Antibody Fv variants against a DUF2922 domain-containing protein from Moorella thermoacetica

Target sequence: MPTKRLELIFQNAAGRRTTLVIQEPRENLTEADVRAAMDLILARNIFTSPGGDLTAITGARIVTRDVTDIIAS

Starting heavy chain (HC) and light chain (LC), each numbered sequentially: VH: EVQLVESGGGLVQPGGSLRLSCAASGFTDDSDDHHWVRQAPGKGLEWVGAIIGVIGPANYADSVKGRFTISADTSKNTAYLQMNSLRAEDTAVYYCARFGDDDDDNGFAYWGQGTLVTVSS VL: DIQMTQSPSSLSASVGDRVTITCRASQVLDPVVAWYQQKPGKAPKLLIYANDKLQSGVPSRFSGSGSGTDFTLTISSLQPEDFATYYCQQHSKGLRTFGQGTKVEIK

Modelled complex:
Amino acid sequence: MPTKRLELIFQNAAGRRTTLVIQEPRENLTEADVRAAMDLILARNIFTSPGGDLTAITGARIVTRDVTDIIAS
Amino acid sequence: EVQLVESGGGLVQPGGSLRLSCAASGFTDDSDDHHWVRQAPGKGLEWVGAIIGVIGPANYADSVKGRFTISADTSKNTAYLQMNSLRAEDTAVYYCARFGDDDDDNGFAYWGQGTLVTVSS
Amino acid sequence: DIQMTQSPSSLSASVGDRVTITCRASQVLDPVVAWYQQKPGKAPKLLIYANDKLQSGVPSRFSGSGSGTDFTLTISSLQPEDFATYYCQQHSKGLRTFGQGTKVEIK
């Protein structure tokens, strides 16, 4: 079965990109859902990074991993 | 009326697991932060962690990282605290809490009444 | 390691007294501070948020002040219902840390 993760990509206070990862995100997330949550993360200072607090949204993506064994173990 | 109700507390042996629930009702906006705060008997308050319930990113205090997992079910307006590898020092009343409605209100305006977890042989 | 050092740990006061409780933040400057009241067997109640903003429904005898590393909760005229334990709480860098608490007792 393919696995999915949601990557929330922010800029931090050092000007660098940092990513929060959600494993197995729920189905049917919309751009509006994701943007609202990212806005809340920025407004409420719930998360930080080694380069400082999160300052801006850079993007968000779903990454799908599908593994097919050629030689089954 | 705004309510948070914790459940699932009880007695558990060291190394055991327990799952707490926090049912929320009466909230009129889509603010979706869920916090857990605990208080050992006769001691002060300790923030445990938080989740954004719609998409599920979570942050944890160092004392519980790797052992506790916060999750949420937005269709039930319920957050969960899964506690694994429990230790005697995890004995506490566990509260769920949420921020107030003001945009810059980072104080916990809403609290449940707490559920007691006792980790003992 | 971010800590909030609350003082005093306890105090005795009479109704009508002015009471001052302080918190000092370590290893962080200009945190955002909240203050809570807790009575035995009850959940904490938010009094002050964002350093100096009064929570809705909280009497105006409560006030918060401070900046940098030093923060203060003041009760201008102590009432019988104010005998409780008080906690400060900071947030910065994604973490929330509470002080150890100050118990206010009747003299």
């Amino acid at each position: 079965m393919p696995t999915k993760r949601l990557e929330l990509i922010f800029q931090n206070a050092a000007g660098r990109r940092t990513t929060l990862v959600i494993q197995e995100p729920r189905e049917n997330l919309t751009e509006a859902d994701v943007r609202a949550a990212m806005d809340l993360i920025l407004a409420r200072n719930i998360f930080t990074s080694p380069g400082g607090d999160l300052t801006a949204i850079t993007g968000a993506r779903i990454v799908t991993r599908d593994v097919t064994d050629i030689i089954a173990s | 009326e705004v309510q948070l109700v914790e459940s699932g507390g009880g007695l558990v042996q060291p190394g055991g697991s327990l799952r707490l629930s926090c049912a929320a009702s009466g909230f009129t906006d889509d603010s979706d932060d869920h916090h857990w705060v605990r208080q050992a008997p006769g001691k002060g308050l300790e923030w445990v962690g938080a989740i954004i319930g719609v998409i599920g990113p979570a942050n944890y205090a160092d004392s519980v990282k790797g052992r506790f997992t916060i999750s949420a079910d937005t269709s039930k307006n319920t957050a969960y605290l899964q506690m694994n590898s429990l230790r005697a020092e995890d004995t506490a009343v566990y509260y769920c809490a949420r921020f107030g409605d003001d945009d810059d209100d980072n104080g916990f305006a809403y609290w449940g009444q707490g559920t007691l977890v006792t980790v003992s042989s | 390691d971010i800590q909030m050092t609350q003082s005093p740990s306890s105090l005795s006061a009479s109704v009508g007294d002015r009471v001052t409780i302080t918190c000092r933040a370590s290893q962080v400057l200009d945190p955002v501070v909240a203050w809570y009241q807790q009575k035995p067997g009850k959940a904490p109640k938010l009094l002050i948020y964002a350093n100096d903003k009064l929570q809705s429904g909280v009497p105006s005898r409560f006030s918060g002040s401070g900046s940098g590393t030093d923060f203060t909760l003041t009760i201008s005229s102590l009432q019988p219902e104010d005998f409780a334990t008080y906690y400060c709480q900071q947030h910065s860098k994604g973490l929330r840390t509470f002080g150890q608490g100050t118990k206010v007792e009747i003299k």

All structures and binding outcomes here are computational predictions, not assay results.

1. Would you expect HC D to N at position 102 to destabilise the complex? No, predicted stability stays about the same. Either residue at this CDR-H3 position only grazes target R44, so the charge seems to matter little. HC T74 gains a hydrogen bond to target R26, but the substitution is not kept.

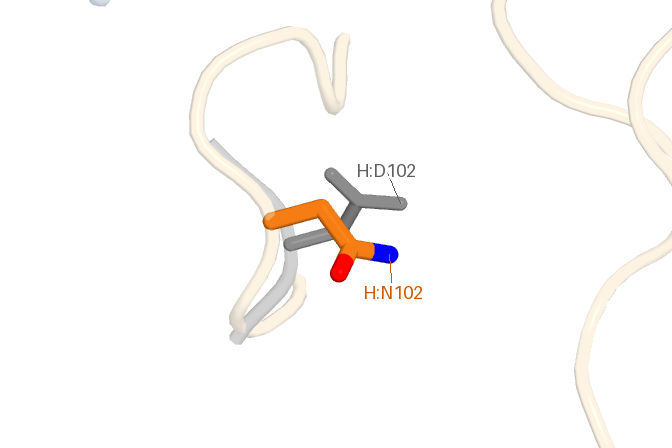
HC D to N at position 102, with no target residue near enough to draw (close-ups show old side chains gray, new ones orange and the target blue). These views use one predicted model apiece and draw its polar contacts as dashes; the discussion ignores those that don't recur across predictions.

2. What consequence do HC F to Y at position 99 and LC R to M at position 96 have for binding? Predicted binding becomes weaker. In the parent sequence, HC F99 rests against target R44 and I46, while LC R96 hydrogen-bonds to the backbone of target R44 and N45. Methionine's side chain cannot donate such bonds, but the variant has no reliable pose, and neither substitution can be blamed alone.

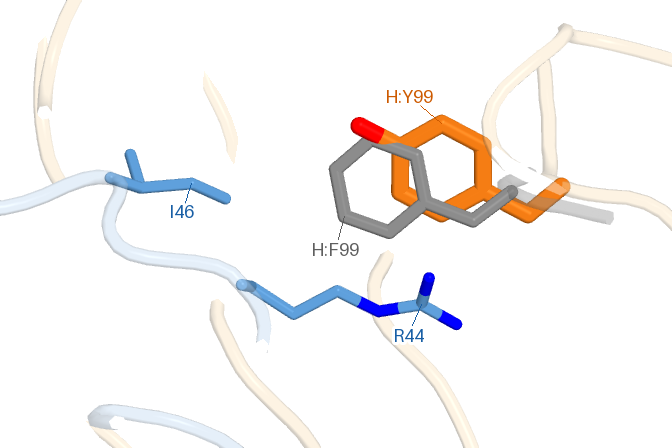
HC F to Y at position 99, beside target R44 and I46.

3. Can you tell whether HC N to H at position 59 affects binding? It seems to: predicted binding weakens. HC N59, in CDR-H2, hydrogen-bonds to the backbone of target I46 and touches F47. A bulkier ring may not reproduce that geometry, though the variant's pose is too uncertain to tell.

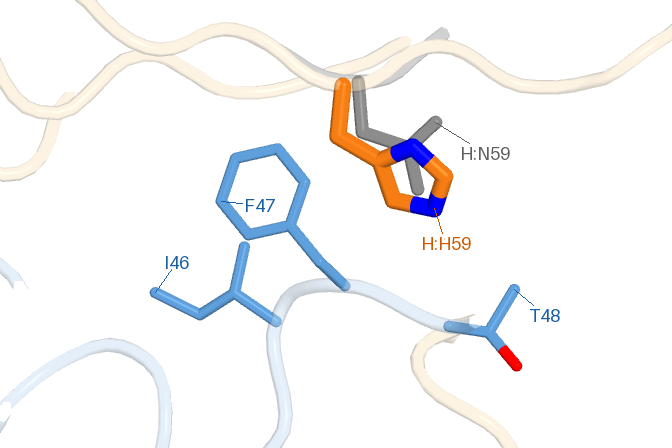
HC N to H at position 59, beside target I46, F47 and T48.

4. How do HC F to T at position 99 and LC H to Y at position 91 affect affinity? Predicted affinity increases. HC T99 gives up phenylalanine's contact with target I46 but adds a hydrogen bond to R44, while LC Y91 only brushes target N45, which histidine lay against. HC D33 and H35 now reach target I46, perhaps using the vacated room, and HC D33 also meets R44. HC I52 loses target I46, and LC R96 its bond to N45. The pair shares the credit and enters the parent sequence.

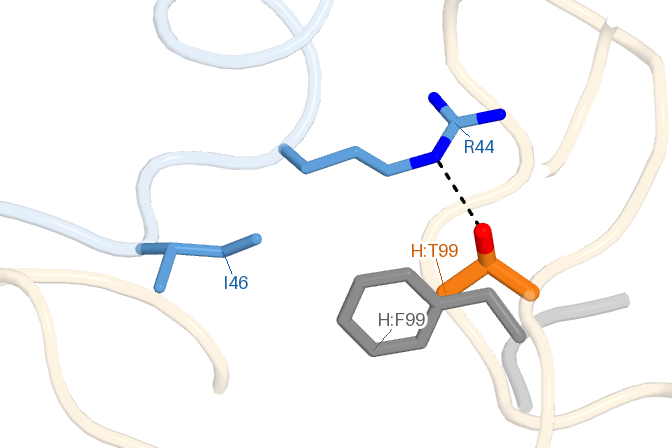
HC F to T at position 99, beside target R44 and I46.

5. Does the variant with HC N to D at position 106 and LC G to M at position 94 outperform the parent sequence? No, it is predicted to underperform badly. HC N106 hydrogen-bonds to the backbone of target A43, and LC G94 skims the target's N45–T48 loop. Aspartate lacks the amide donor and methionine may crowd the loop, but with no dependable pose, both explanations are tentative.

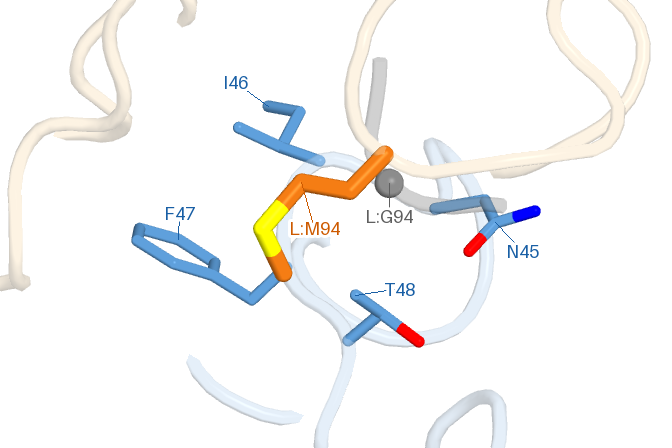
LC G to M at position 94, laid onto the parent sequence's pose beside target N45, I46, F47 and T48.

6. Does HC V to K at position 54 make this a better binder? No, a worse one is predicted. The lysine keeps the backbone hydrogen bond to target R26 and adds a salt bridge with target D33. However, HC D102 and LC K93 lose backbone bonds to target R44 and D53, respectively, which may outweigh the new charge pair.

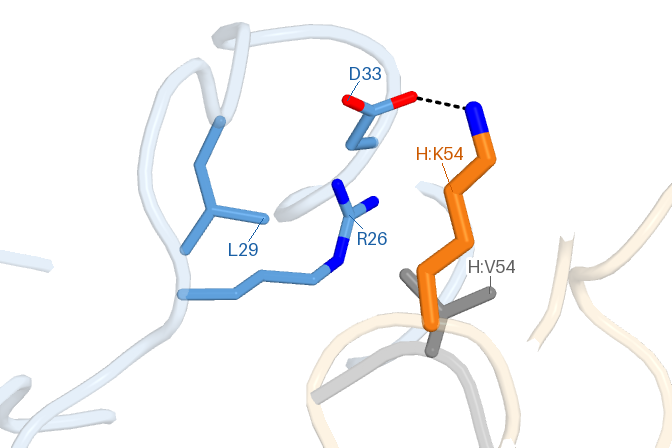
HC V to K at position 54, beside target R26, L29 and D33.

7. Would you expect HC D to L at position 103 to destabilise the complex? No, the complex is predicted to be stabilised. Leucine preserves this CDR-H3 position's backbone hydrogen bond to target R44 and also lies against L40 and A43. That nonpolar face of the target helix probably suits a hydrocarbon better than a carboxylate. The substitution joins the parent sequence.

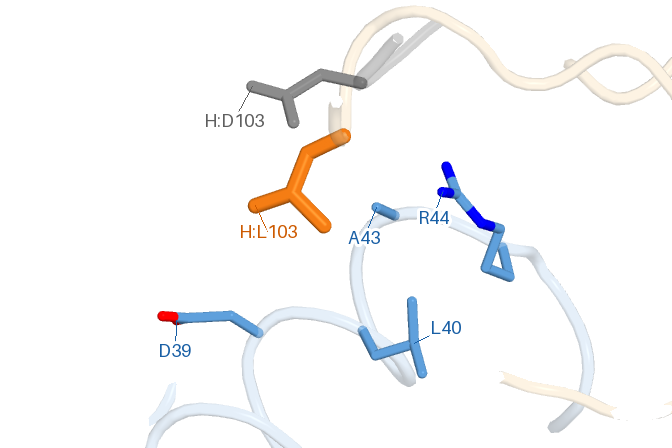
HC D to L at position 103, beside target D39, L40, A43 and R44.

8. What consequence does HC P to L at position 57 have for binding? Predicted binding becomes much stronger. Proline touches target I22 and F47; leucine keeps both and extends to L20 on the target strand, probably burying more hydrophobic surface. HC V54 also settles against target D33. This variant becomes the parent sequence.

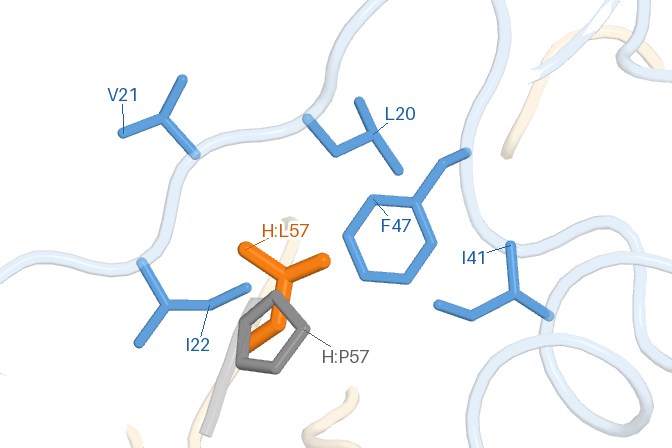
HC P to L at position 57, beside target L20, V21, I22, I41 and F47.

9. Can you tell whether HC D to E at position 33 affects binding? It seems to: predicted binding weakens sharply. This CDR-H1 residue keeps its salt bridge with target R44 but trades contact with L40 for I46. HC L103 and LC K93 lose their backbone bonds to the target, and HC I52 loses target F47. The longer side chain seems to shift the fit.

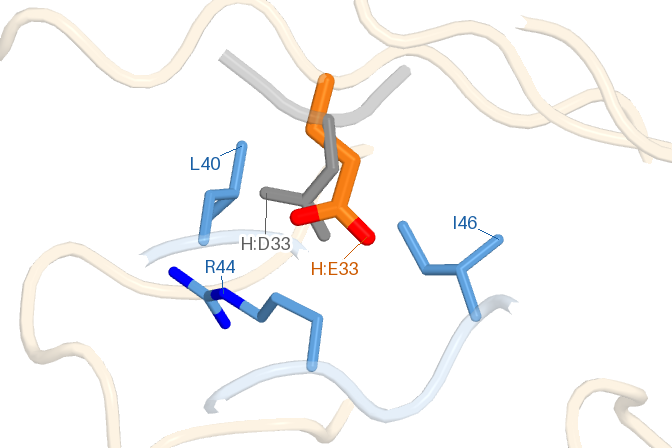
HC D to E at position 33, beside target L40, R44 and I46.

10. How does HC I to F at position 55 affect affinity? Predicted affinity decreases. Isoleucine contacts target L29 and A37, whereas the ring leaves L29 and reaches L6, L8, I22, V34 and I41. Meanwhile, HC I52 loses target A37 and HC V54 loses target D33, suggesting that the added bulk displaces its CDR-H2 neighbours.

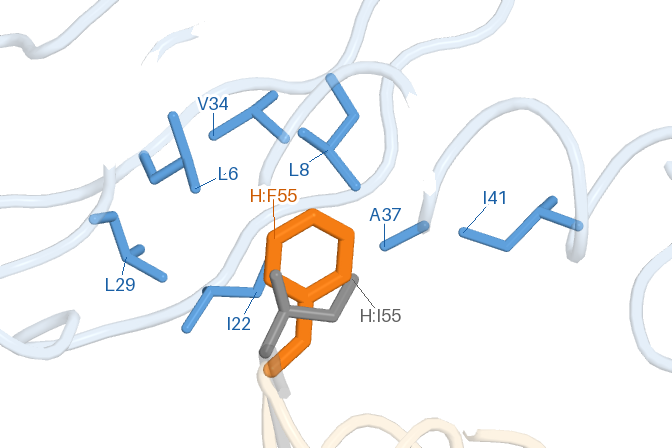
HC I to F at position 55, beside target L6, L8, I22, L29, V34, A37 and I41.

11. Does the variant with LC K to R at position 93 outperform the parent sequence? No, they are predicted to perform alike. Both residues hydrogen-bond to target D53 through their backbone, which plausibly makes the two basic side chains interchangeable. Lysine stays.

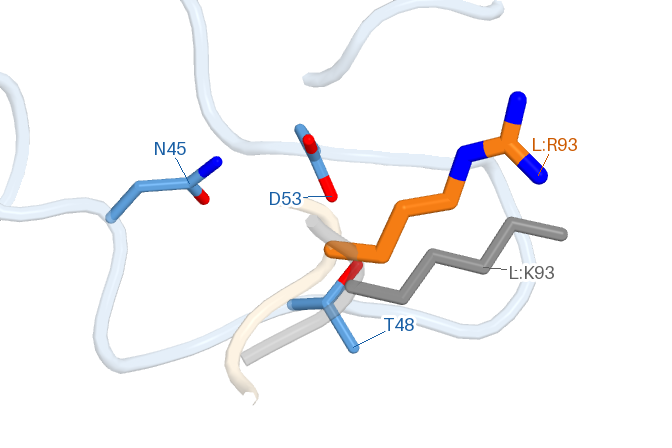
LC K to R at position 93, beside target N45, T48 and D53.

12. Do HC L to I at position 103 and LC R to G at position 96 make this a better binder? No, a worse one is predicted. HC I103 keeps leucine's contacts and adds target D39. LC G96 loses arginine's bond to the target R44 backbone, and HC G100 loses its own bond to R44. The missing arginine is the likelier cause, though it is not tested alone.

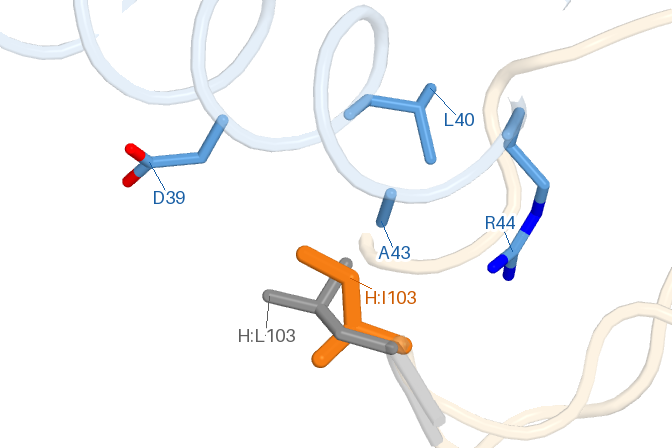
HC L to I at position 103, beside target D39, L40, A43 and R44.

13. Would you expect HC I to W at position 52 to destabilise the complex? Yes, severe destabilisation is predicted. Isoleucine nestles among target A37, L40, I41 and F47, while tryptophan contacts only I46. The salt bridge from HC D33 to target R44 also disappears. The indole is probably too large for this hydrophobic site.

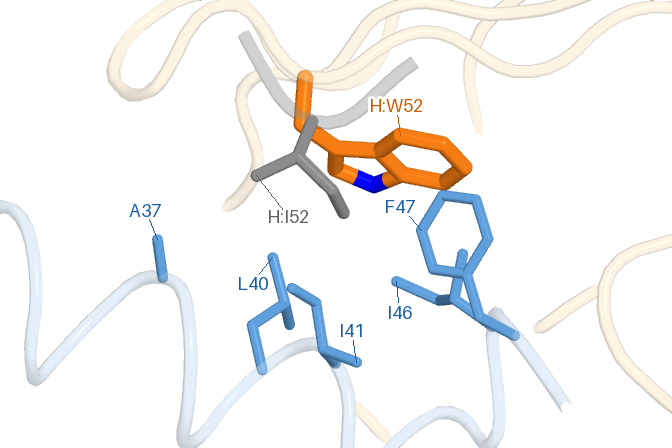
HC I to W at position 52, beside target A37, L40, I41, I46 and F47.

14. What consequence do HC D to P at position 33 and LC L to I at position 29 have for binding? Predicted binding becomes weaker. Proline touches target L40, R44 and I46 but cannot form aspartate's salt bridge. HC D32 pairs with target R44 instead, and HC I52 loses target L40 and F47. LC position 29 makes no lasting target contact either way, so the proline is the likelier, though unproven, cause.

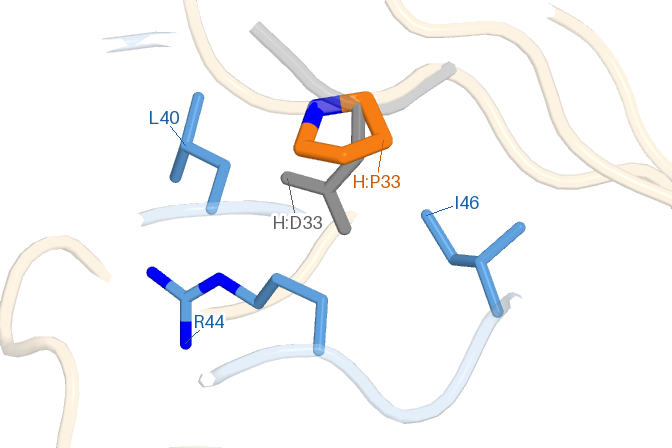
HC D to P at position 33, beside target L40, R44 and I46.

15. Can you tell whether LC G to W at position 94 affects binding? It seems to: predicted binding weakens. Where glycine makes only glancing contact, tryptophan presses against target I46, F47, T48 and D53. Its backbone bonds to D53, but LC K93 loses that bond and HC A50 loses target I46. As with methionine in variant 5, bulk here may disturb the fit.

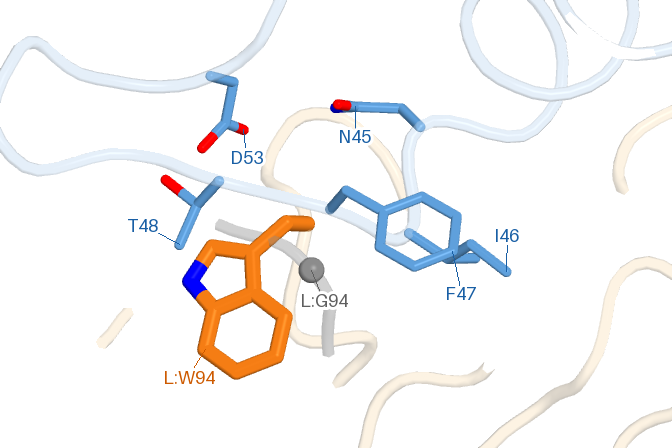
LC G to W at position 94, beside target N45, I46, F47, T48 and D53.

16. How do HC V to I at position 54 and LC R to A at position 96 affect affinity? Predicted affinity decreases steeply. HC I54 touches target D33 as valine does, but LC A96 loses the bond to the target R44 backbone. HC D33 and H35 also lose packing against target R44 and I46, respectively. Every variant lacking LC R96 fares worse, which suggests it matters, although each carries another substitution.

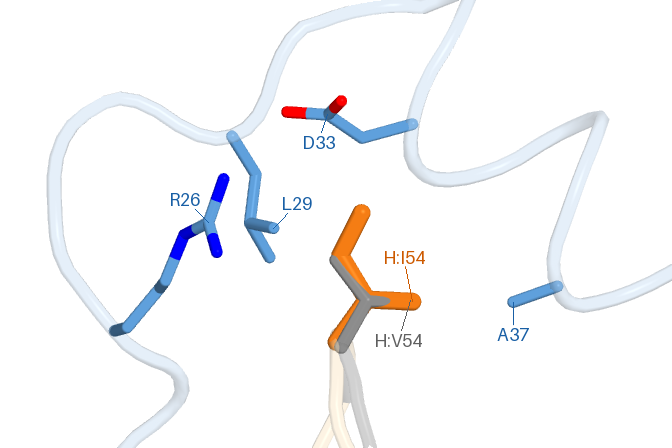
HC V to I at position 54, beside target R26, L29, D33 and A37.

17. Does the variant with HC H to F at position 35 outperform the parent sequence? No, it is predicted to fall far short. Histidine sits against target I46, which phenylalanine hardly reaches. HC I52 loses target F47, and LC K93 its bond to target D53. Histidine's smaller, polar ring may help position the loops, but the contacts do not fully explain so large a drop.

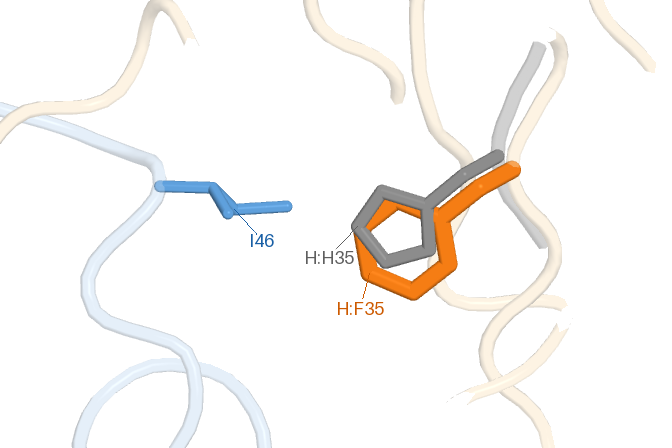
HC H to F at position 35, beside target I46.

The best design is variant 8, which carries HC L57, T99 and L103 and LC Y91. It is predicted to bind far better than the starting design, with a confidently modelled interface.

Final sequences: VH: EVQLVESGGGLVQPGGSLRLSCAASGFTDDSDDHHWVRQAPGKGLEWVGAIIGVIGLANYADSVKGRFTISADTSKNTAYLQMNSLRAEDTAVYYCARTGDDLDDNGFAYWGQGTLVTVSS VL: DIQMTQSPSSLSASVGDRVTITCRASQVLDPVVAWYQQKPGKAPKLLIYANDKLQSGVPSRFSGSGSGTDFTLTISSLQPEDFATYYCQQYSKGLRTFGQGTKVEIK

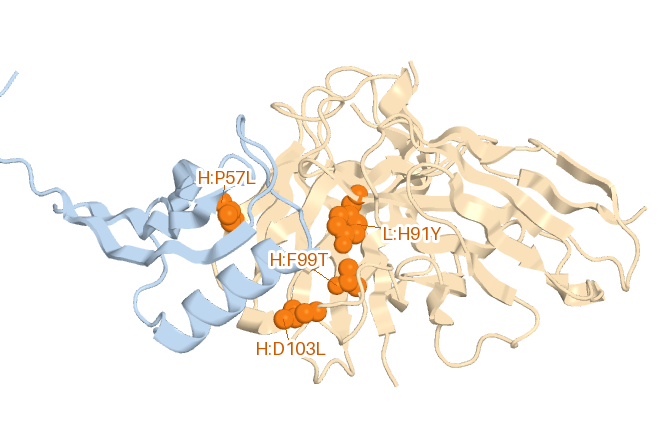
The final complex, with the target pale blue, the binder pale orange and side chains that differ from the start as orange spheres.

The predictions favor a binder that surrounds target R44 with polar partners: a short acidic side chain at HC 33, a hydroxyl at HC 99 and the CDR-H3 backbone. They also favor hydrogen-bond donors for the nearby target backbone, with HC N106 facing A43, LC R96 facing R44 and HC N59 facing I46.

On the target's nonpolar surfaces, they favor medium aliphatic side chains: HC I52 against A37, L40, I41 and F47; HC I55 against L29 and A37; HC L57 against L20, I22 and F47; and HC L103 against L40 and A43.

They disfavor aromatic replacements at HC 35, 52, 55 and 59, bulk at LC 94, lysine at HC 54 and replacing HC D33 or, less certainly, LC R96. New contacts seem to help only when the surrounding fit survives.